Biochemist: The target is sirohydrochlorin cobaltochelatase from Betaproteobacteria: MKTRAIVLFAHGARDPRWAEPFNKITERLQSVLIDEEVRLCFLELMKPSLTDTVADIAYLGFKEITIVPLFMAQGGHLREDLPKILAQLREHHPEVKFHQTSAIGDAPELLDAIAQWVINTTRS

The starting design is an antibody Fv: VH: EVQLQQSGAELVRPGALVKLSCKASGFRRNFAYMHWVKQRPEQGLEWIGRIYTGNGDTIYDPKFQGKASITADTSSNTAYLQLSSLTSEDTAVYYCARSKYFTSDYRLDYWGQGTSVTVSS VL: DIQMTQSPASLSVSVGETVTITCRASENIDGYIAWYQQKQGKSPQLLVYAADLLADGVPSRFSGSGSGTQYSLKINSLQSEDFGNYYCQHVYSDPPYTFGGGTKLEIK

The two are predicted to dock like this:
Amino acid sequence: MKTRAIVLFAHGARDPRWAEPFNKITERLQSVLIDEEVRLCFLELMKPSLTDTVADIAYLGFKEITIVPLFMAQGGHLREDLPKILAQLREHHPEVKFHQTSAIGDAPELLDAIAQWVINTTRS
Amino acid sequence: EVQLQQSGAELVRPGALVKLSCKASGFRRNFAYMHWVKQRPEQGLEWIGRIYTGNGDTIYDPKFQGKASITADTSSNTAYLQLSSLTSEDTAVYYCARSKYFTSDYRLDYWGQGTSVTVSS
Amino acid sequence: DIQMTQSPASLSVSVGETVTITCRASENIDGYIAWYQQKQGKSPQLLVYAADLLADGVPSRFSGSGSGTQYSLKINSLQSEDFGNYYCQHVYSDPPYTFGGGTKLEIK
């Protein structure tokens, strides 16, 4: 029985096409991570929200949630707001252990991959 | 292989009740939005409603309030459509459908084969 | 509730022609529209979602476009396997996620 969830957390936009790359990442992860529930949620403008996603996962009996911010950069208010959001989630769901990773924009291996992709694409 | 397998054809009397099933298999996710769609003979598609199979949250088109009841059994990966007080207007093919993305209502990628319901006196 | 007005209701055309089917939403749907093809006796199949994104395996002769309340499905160089029925569906905000009335595409 799955007890761990990975929550991919993206900014969101009004246009539904904005979500497509994130949907593809979610699908790829779920195809490999068969023992974990992989979810995608958004800060604004798109459903579901982080709050709603966590409420659903907690209702389903998951005990451990890892939140993965899919941001290249965190603006000042997001940097301040996310800890507050997490504090509220911990308060409302005391039975769940919450983890948060760094944002993808802070991952050296990802930055290297992006740079290499740019090099490869601009040489052809 | 991803599949939505629907129950067999139904021939029923007016005023009766029928319960159709839609079993999902081959999906890596246990929870999803499952939609039900009606198509009368030589007519277009009508959206009936949907259920989030994780918590049973269900929304209907007002036209089907009181006619349709959508439920799900997560343990068997099966969604159900119950139709009550059947009339000739309920004679149709009923489809279940879902997205490849659990969080997306933007697209219905997978459709069942349809279940024919015939209401005759 | 958002109403989808699809036109034309039917269209008789020859193989090789270019066809455009339109849907008008009663209010802005921000590109939250999908298009389906249904061949006789078969289940619907997704062609286009999010207004202009092709579903996997859909030939590039199909394309979607539009914004706000006006959307179109275009089929370039029609093939014999393209005849059948076409439906738009809005998936904006909250249900009901209504379909357009459909377009029957027939061989001329």

How does it sit?

Structural biologist: The structures, and every effect on binding, come from computational prediction and scoring of the interface, with nothing measured. Numbering is sequential along each chain; binder residues carry VH or VL, and the rest are the target's.

VH R29 forms a salt bridge with E37, while VH F31, VH Y52 and VH N55 meet the helix bearing D56, Y59 and L60. CDR-H3 reaches E20, N23, E27 and R39, and the light chain gathers mainly around P16, R17 and E20.

Biochemist: What does VL Y32D do in CDR-L1?

Structural biologist: It is predicted to be harmful, so the start remains the running best. The tyrosine rests on P16 and hydrogen-bonds to the R14 backbone. Aspartate yields no reliable pose, perhaps because it is too short and polar to cover the proline.

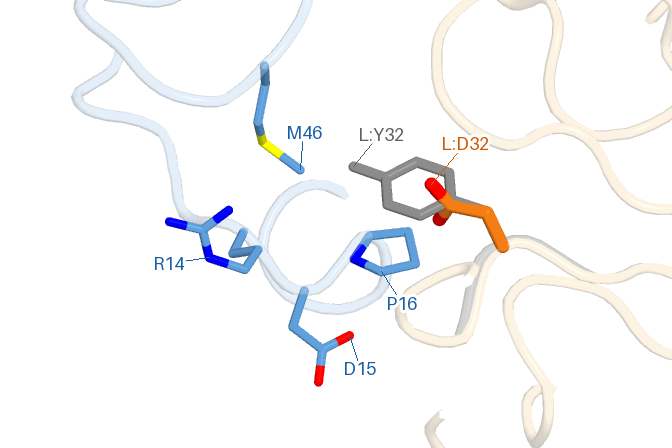
VL Y32D near R14, P16 and M46, overlaid on the earlier pose, with the old side chain gray, the new one orange and target residues blue. In every panel, a dashed line is a polar contact in that particular model; some don't hold up in repeat predictions, and the text doesn't count them.

Biochemist: And VH F31Y, in CDR-H1?

Structural biologist: It is predicted to be helpful and is carried forward. Either ring lies against L60. Elsewhere, VH R29 gains hydrogen bonds to Q30, while those from VH Y101 to E20 and VL Y32 to R14 disappear. The benefit may be indirect, since the added hydroxyl has no evident partner.

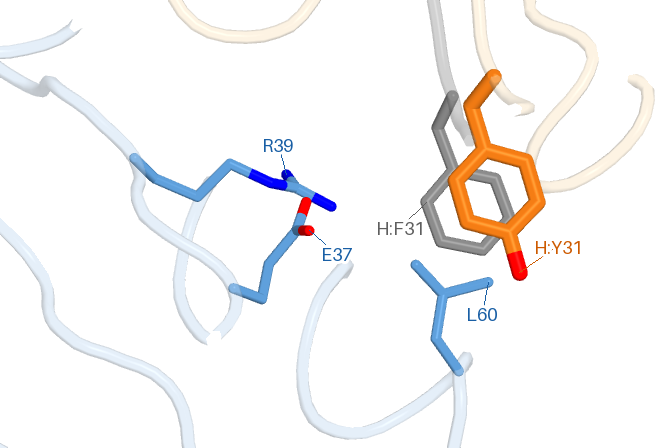
VH F31Y with E37, R39 and L60.

Biochemist: How about VH Y101T + VH Y106G, in CDR-H3?

Structural biologist: This variant is far inferior by the score and is dropped. In the running best, VH Y101 lies across E37 and R39, hydrogen-bonding to E37, and VH Y106 contacts K47 and bonds to its backbone. The variant cannot be placed confidently. Losing two rings probably removes too much surface, though their effects cannot be separated.

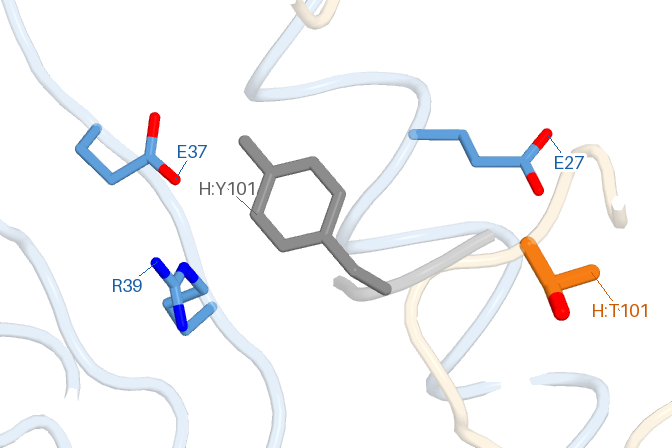
VH Y101T overlaid on the earlier pose, with E27, E37 and R39.

Biochemist: What comes of VH R28L + VL Y32I?

Structural biologist: The pair is predicted to be severely damaging. VH R28 lies against S31 and VL Y32 against P16, and with aliphatic replacements no dependable pose emerges. Either change could be responsible, and neither is kept.

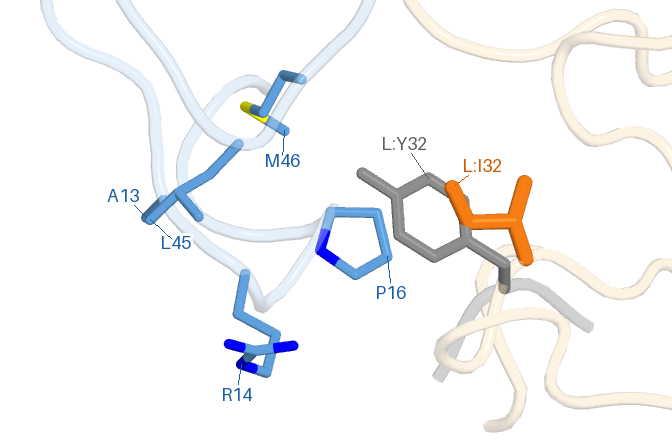
VL Y32I with R14, P16, L45 and M46.

Biochemist: And VH D105Y, in CDR-H3?

Structural biologist: It is predicted to be tolerated, without gain, so aspartate stays. The aspartate sits near the similarly charged E27, whereas tyrosine meets H11 and E44 in a different pose. Any relief of repulsion brings no net advantage.

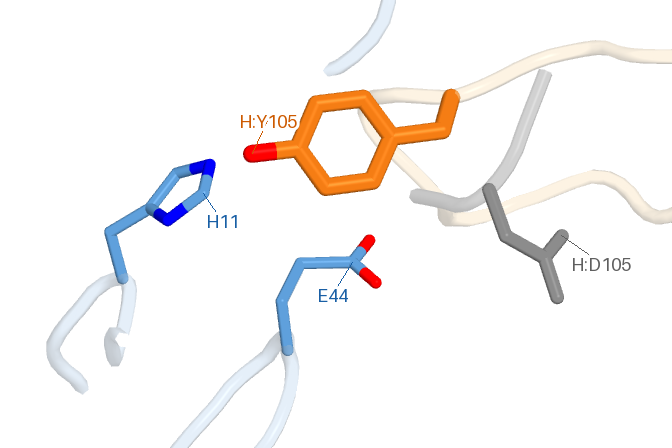
VH D105Y with H11 and E44, the old binder overlaid on the new pose.

Biochemist: What about VH N55R + VL G31A?

Structural biologist: This variant is predicted to be advantageous and becomes the running best. In CDR-H2, arginine keeps the asparagine's contact with Y59 and adds a salt bridge to D56. In CDR-L1, alanine puts a methyl against P16, which glycine only grazes. Both are plausible contributors.

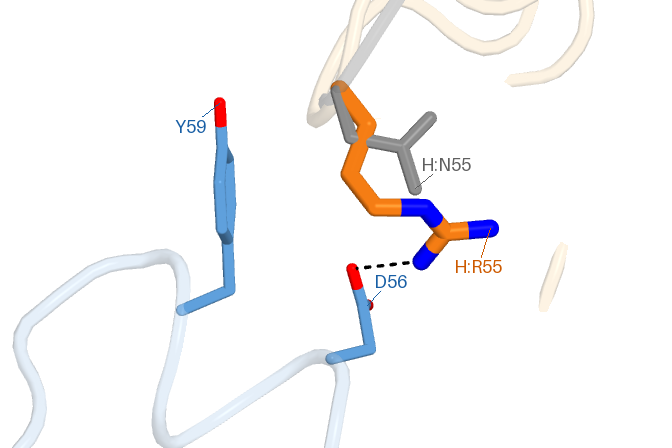
VH N55R with D56 and Y59.

Biochemist: How does VH F102W fare in CDR-H3?

Structural biologist: It is superior by the score and is kept. Phenylalanine covers T26, E27 and Q30 along a helix. Tryptophan also reaches N23 and L40, and hydrogen-bonds to Q30. The broader ring and its NH seem to outweigh a lost salt bridge between VL D94 and K47.

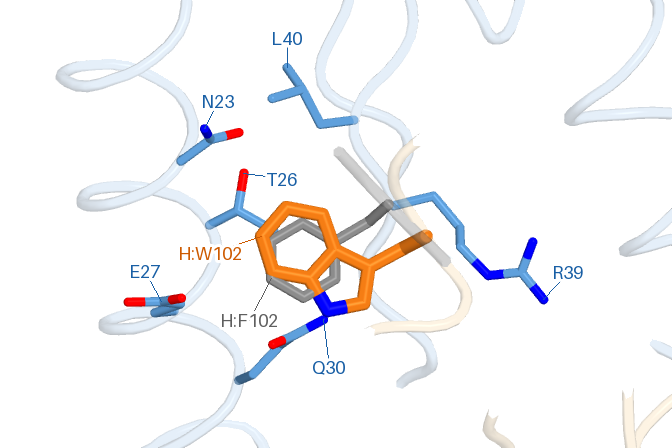
VH F102W with N23, T26, E27, Q30 and L40.

Biochemist: And VH R28W + VH Y31L?

Structural biologist: Together they are predicted to be very harmful and are discarded. VH R28 only skims the target, as does its replacement, but leucine loses the tyrosine's hold on L60. The pose shifts, and VH R29 loses its bonds to the L33 and E36 backbones, suggesting that CDR-H1 is unseated.

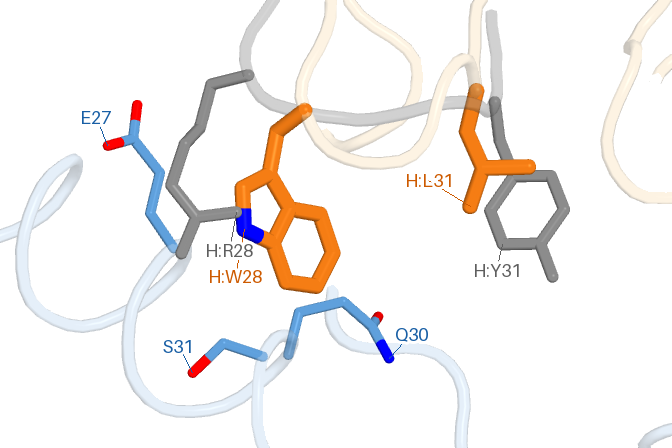
VH R28W + VH Y31L with E27, Q30 and S31, the old binder overlaid on the new pose.

Biochemist: What happens with the reversion VL A31G?

Structural biologist: It is predicted to be harmless, though the running best keeps alanine. Contact with P16 fades at little cost, which suggests that VH N55R supplies most of that pair's earlier benefit.

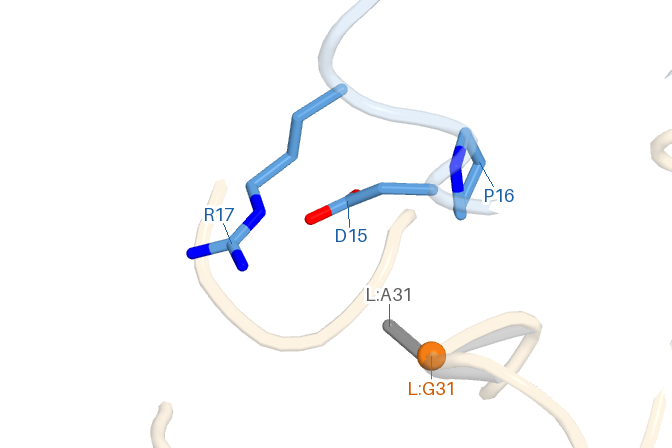
VL A31G with D15, P16 and R17.

Biochemist: And VH Y101K?

Structural biologist: It is predicted to be damaging, so tyrosine stays. Lysine trades the hydrogen bond to E37 for a salt bridge, but brings positive charge beside R39. A neutral ring probably suits this strand better because it can lie across both charges.

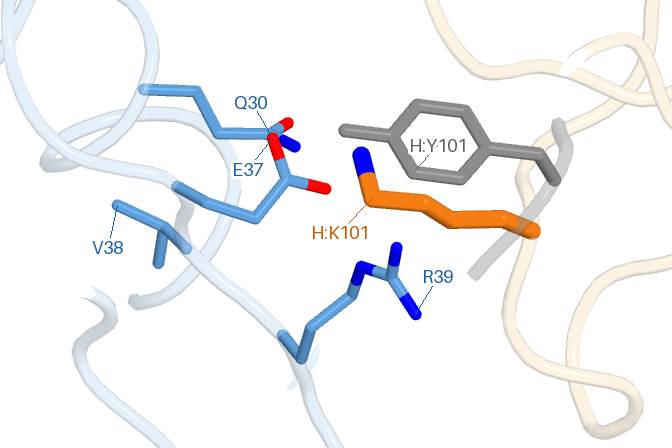
VH Y101K with Q30, E37, V38 and R39.

Biochemist: What does VH S104L do in the same loop?

Structural biologist: It is inferior by the score and is not kept. Leucine adds M46 to the serine's contact with K47, but VH W102 loses touch with N23 and L40. Extra bulk here may disturb the tryptophan's fit.

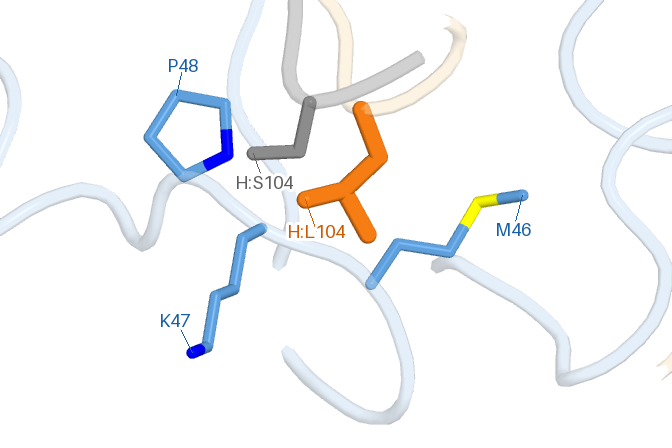
VH S104L with M46, K47 and P48.

Biochemist: How about VH K100R?

Structural biologist: It is predicted to be tolerated but no better, and lysine remains. Both form a salt bridge from CDR-H3 to E27, so either positive side chain appears to serve.

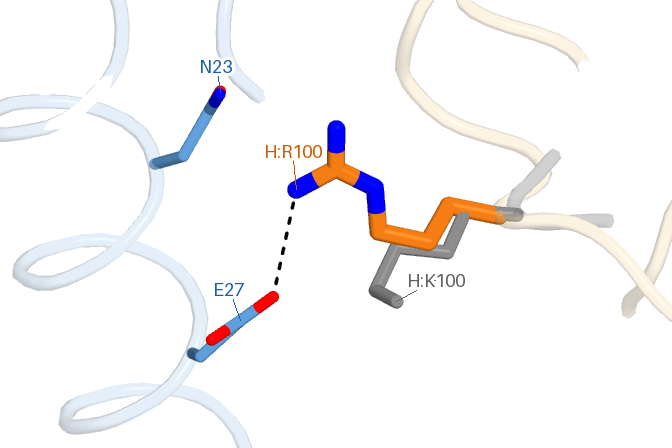
VH K100R with N23 and E27.

Biochemist: And VH R29L, in CDR-H1?

Structural biologist: It is predicted to be severely harmful and is rejected. Despite nearby K2, arginine pairs with E37 and hydrogen-bonds to the backbones of Q30, L33 and E36. Leucine can do neither and finds no stable contact. The pose shifts and VH Y101 leaves E37, so the arginine looks like an anchor.

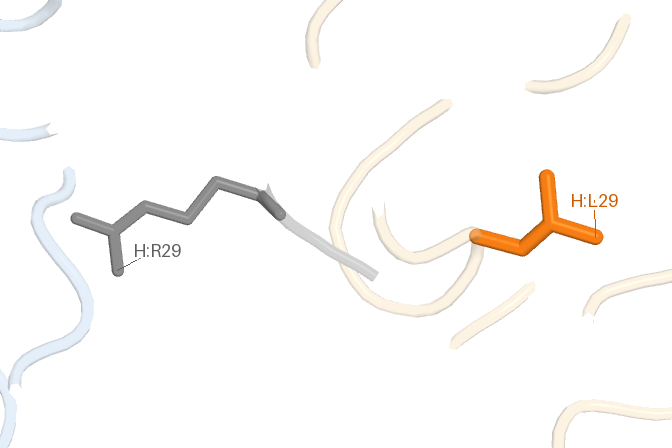
VH R29L, the old binder overlaid on the new pose, with no target residue near enough to draw.

Biochemist: What about VH W102Y?

Structural biologist: It is predicted to be harmless, with tryptophan retained. Tyrosine gives up N23 and L40 and hydrogen-bonds to E27 instead of Q30. Since phenylalanine ranks below tryptophan, a ring that donates a hydrogen bond may matter more than size.

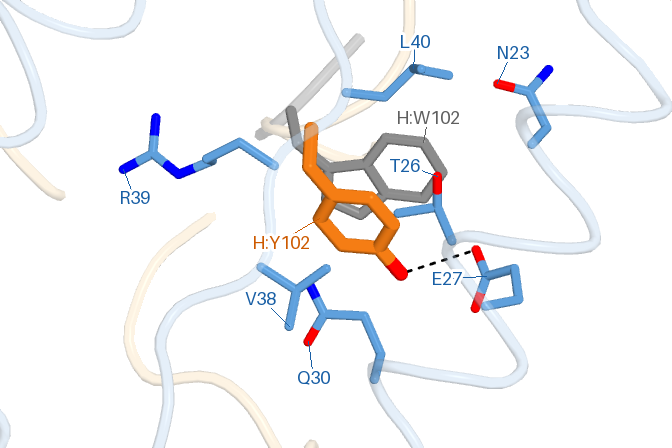
VH W102Y with N23, T26, E27, Q30 and L40.

Biochemist: How does VH R28M + VH Y31F fare?

Structural biologist: It is far inferior by the score and is set aside. The arginine brushes Q30, S31 and I34, and the tyrosine meets L60; the variant has no trustworthy pose. Phenylalanine undoes an earlier gain, but these contacts do not explain so large a drop.

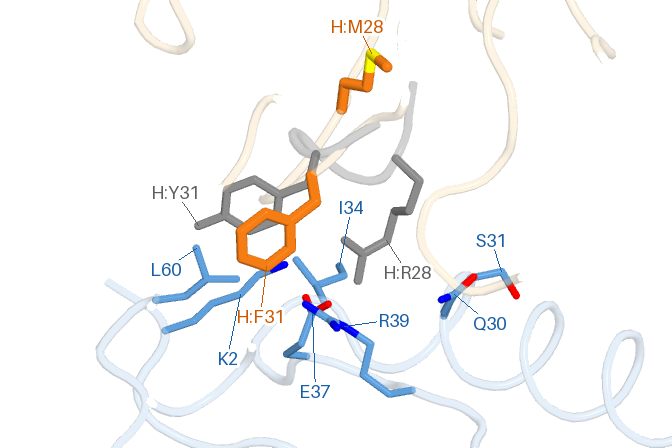
VH R28M + VH Y31F overlaid on the earlier pose, with Q30, S31, I34 and L60.

Biochemist: And VH G54L + VL Y92E?

Structural biologist: The pair is predicted to be tolerated, leaving the running best unchanged. In CDR-H2, leucine settles against D56, Y59 and L60, where glycine hardly reaches. In CDR-L3, glutamate loses the tyrosine's faint contact with L45. VH R29 also loses bonds to the target backbone, so gains and losses may cancel.

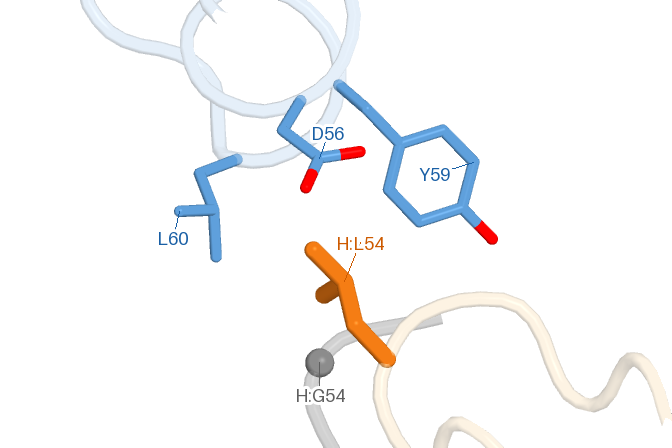
VH G54L with D56, Y59 and L60.

Biochemist: What does VL Y32W do?

Structural biologist: It is predicted to be harmless but is not adopted. Tryptophan still covers P16, adding contact with M46 and a bond to the R14 backbone. Meanwhile VH W102 loses N23, L40 and its bond to Q30, possibly offsetting that.

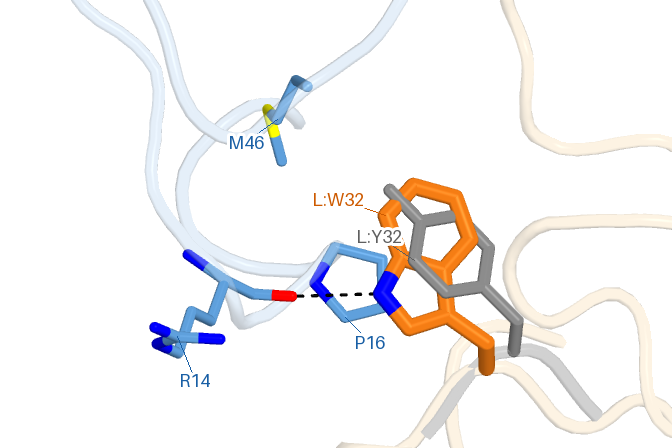
VL Y32W with R14, P16 and M46.

Biochemist: Which design is best overall?

Structural biologist: The one carrying VH F31Y + VH N55R + VH F102W + VL G31A. It is far superior to the start by the score, with a confidently predicted interface: VH: EVQLQQSGAELVRPGALVKLSCKASGFRRNYAYMHWVKQRPEQGLEWIGRIYTGRGDTIYDPKFQGKASITADTSSNTAYLQLSSLTSEDTAVYYCARSKYWTSDYRLDYWGQGTSVTVSS VL: DIQMTQSPASLSVSVGETVTITCRASENIDAYIAWYQQKQGKSPQLLVYAADLLADGVPSRFSGSGSGTQYSLKINSLQSEDFGNYYCQHVYSDPPYTFGGGTKLEIK

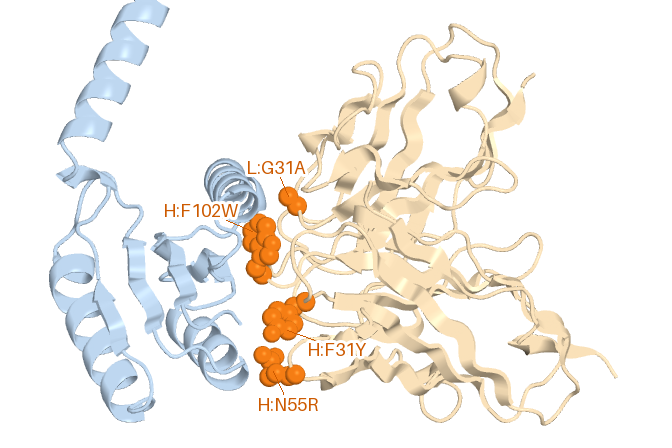
The whole final complex, with the target pale blue, the binder pale orange and side chains that differ from the start as orange spheres.

Biochemist: What does this target want from a binder?

Structural biologist: The predictions favor positive side chains facing its acids: arginine at VH 29 for E37 and the nearby backbone, arginine at VH 55 for D56, and lysine or arginine at VH 100 for E27. They also favor aromatic rings with polar groups: tyrosine at VH 31 against L60, tyrosine at VH 101 across E37 and R39, and tryptophan or tyrosine both at VH 102 on the helix and at VL 32 over P16.

They argue against leucine at VH 29 or VH 104, lysine at VH 101 and aspartate at VL 32. VH R28 and VH Y106 are safest retained, although neither is ever changed alone. Added bulk deserves caution, because new contacts in these models often come with losses at VH R29 or VH W102.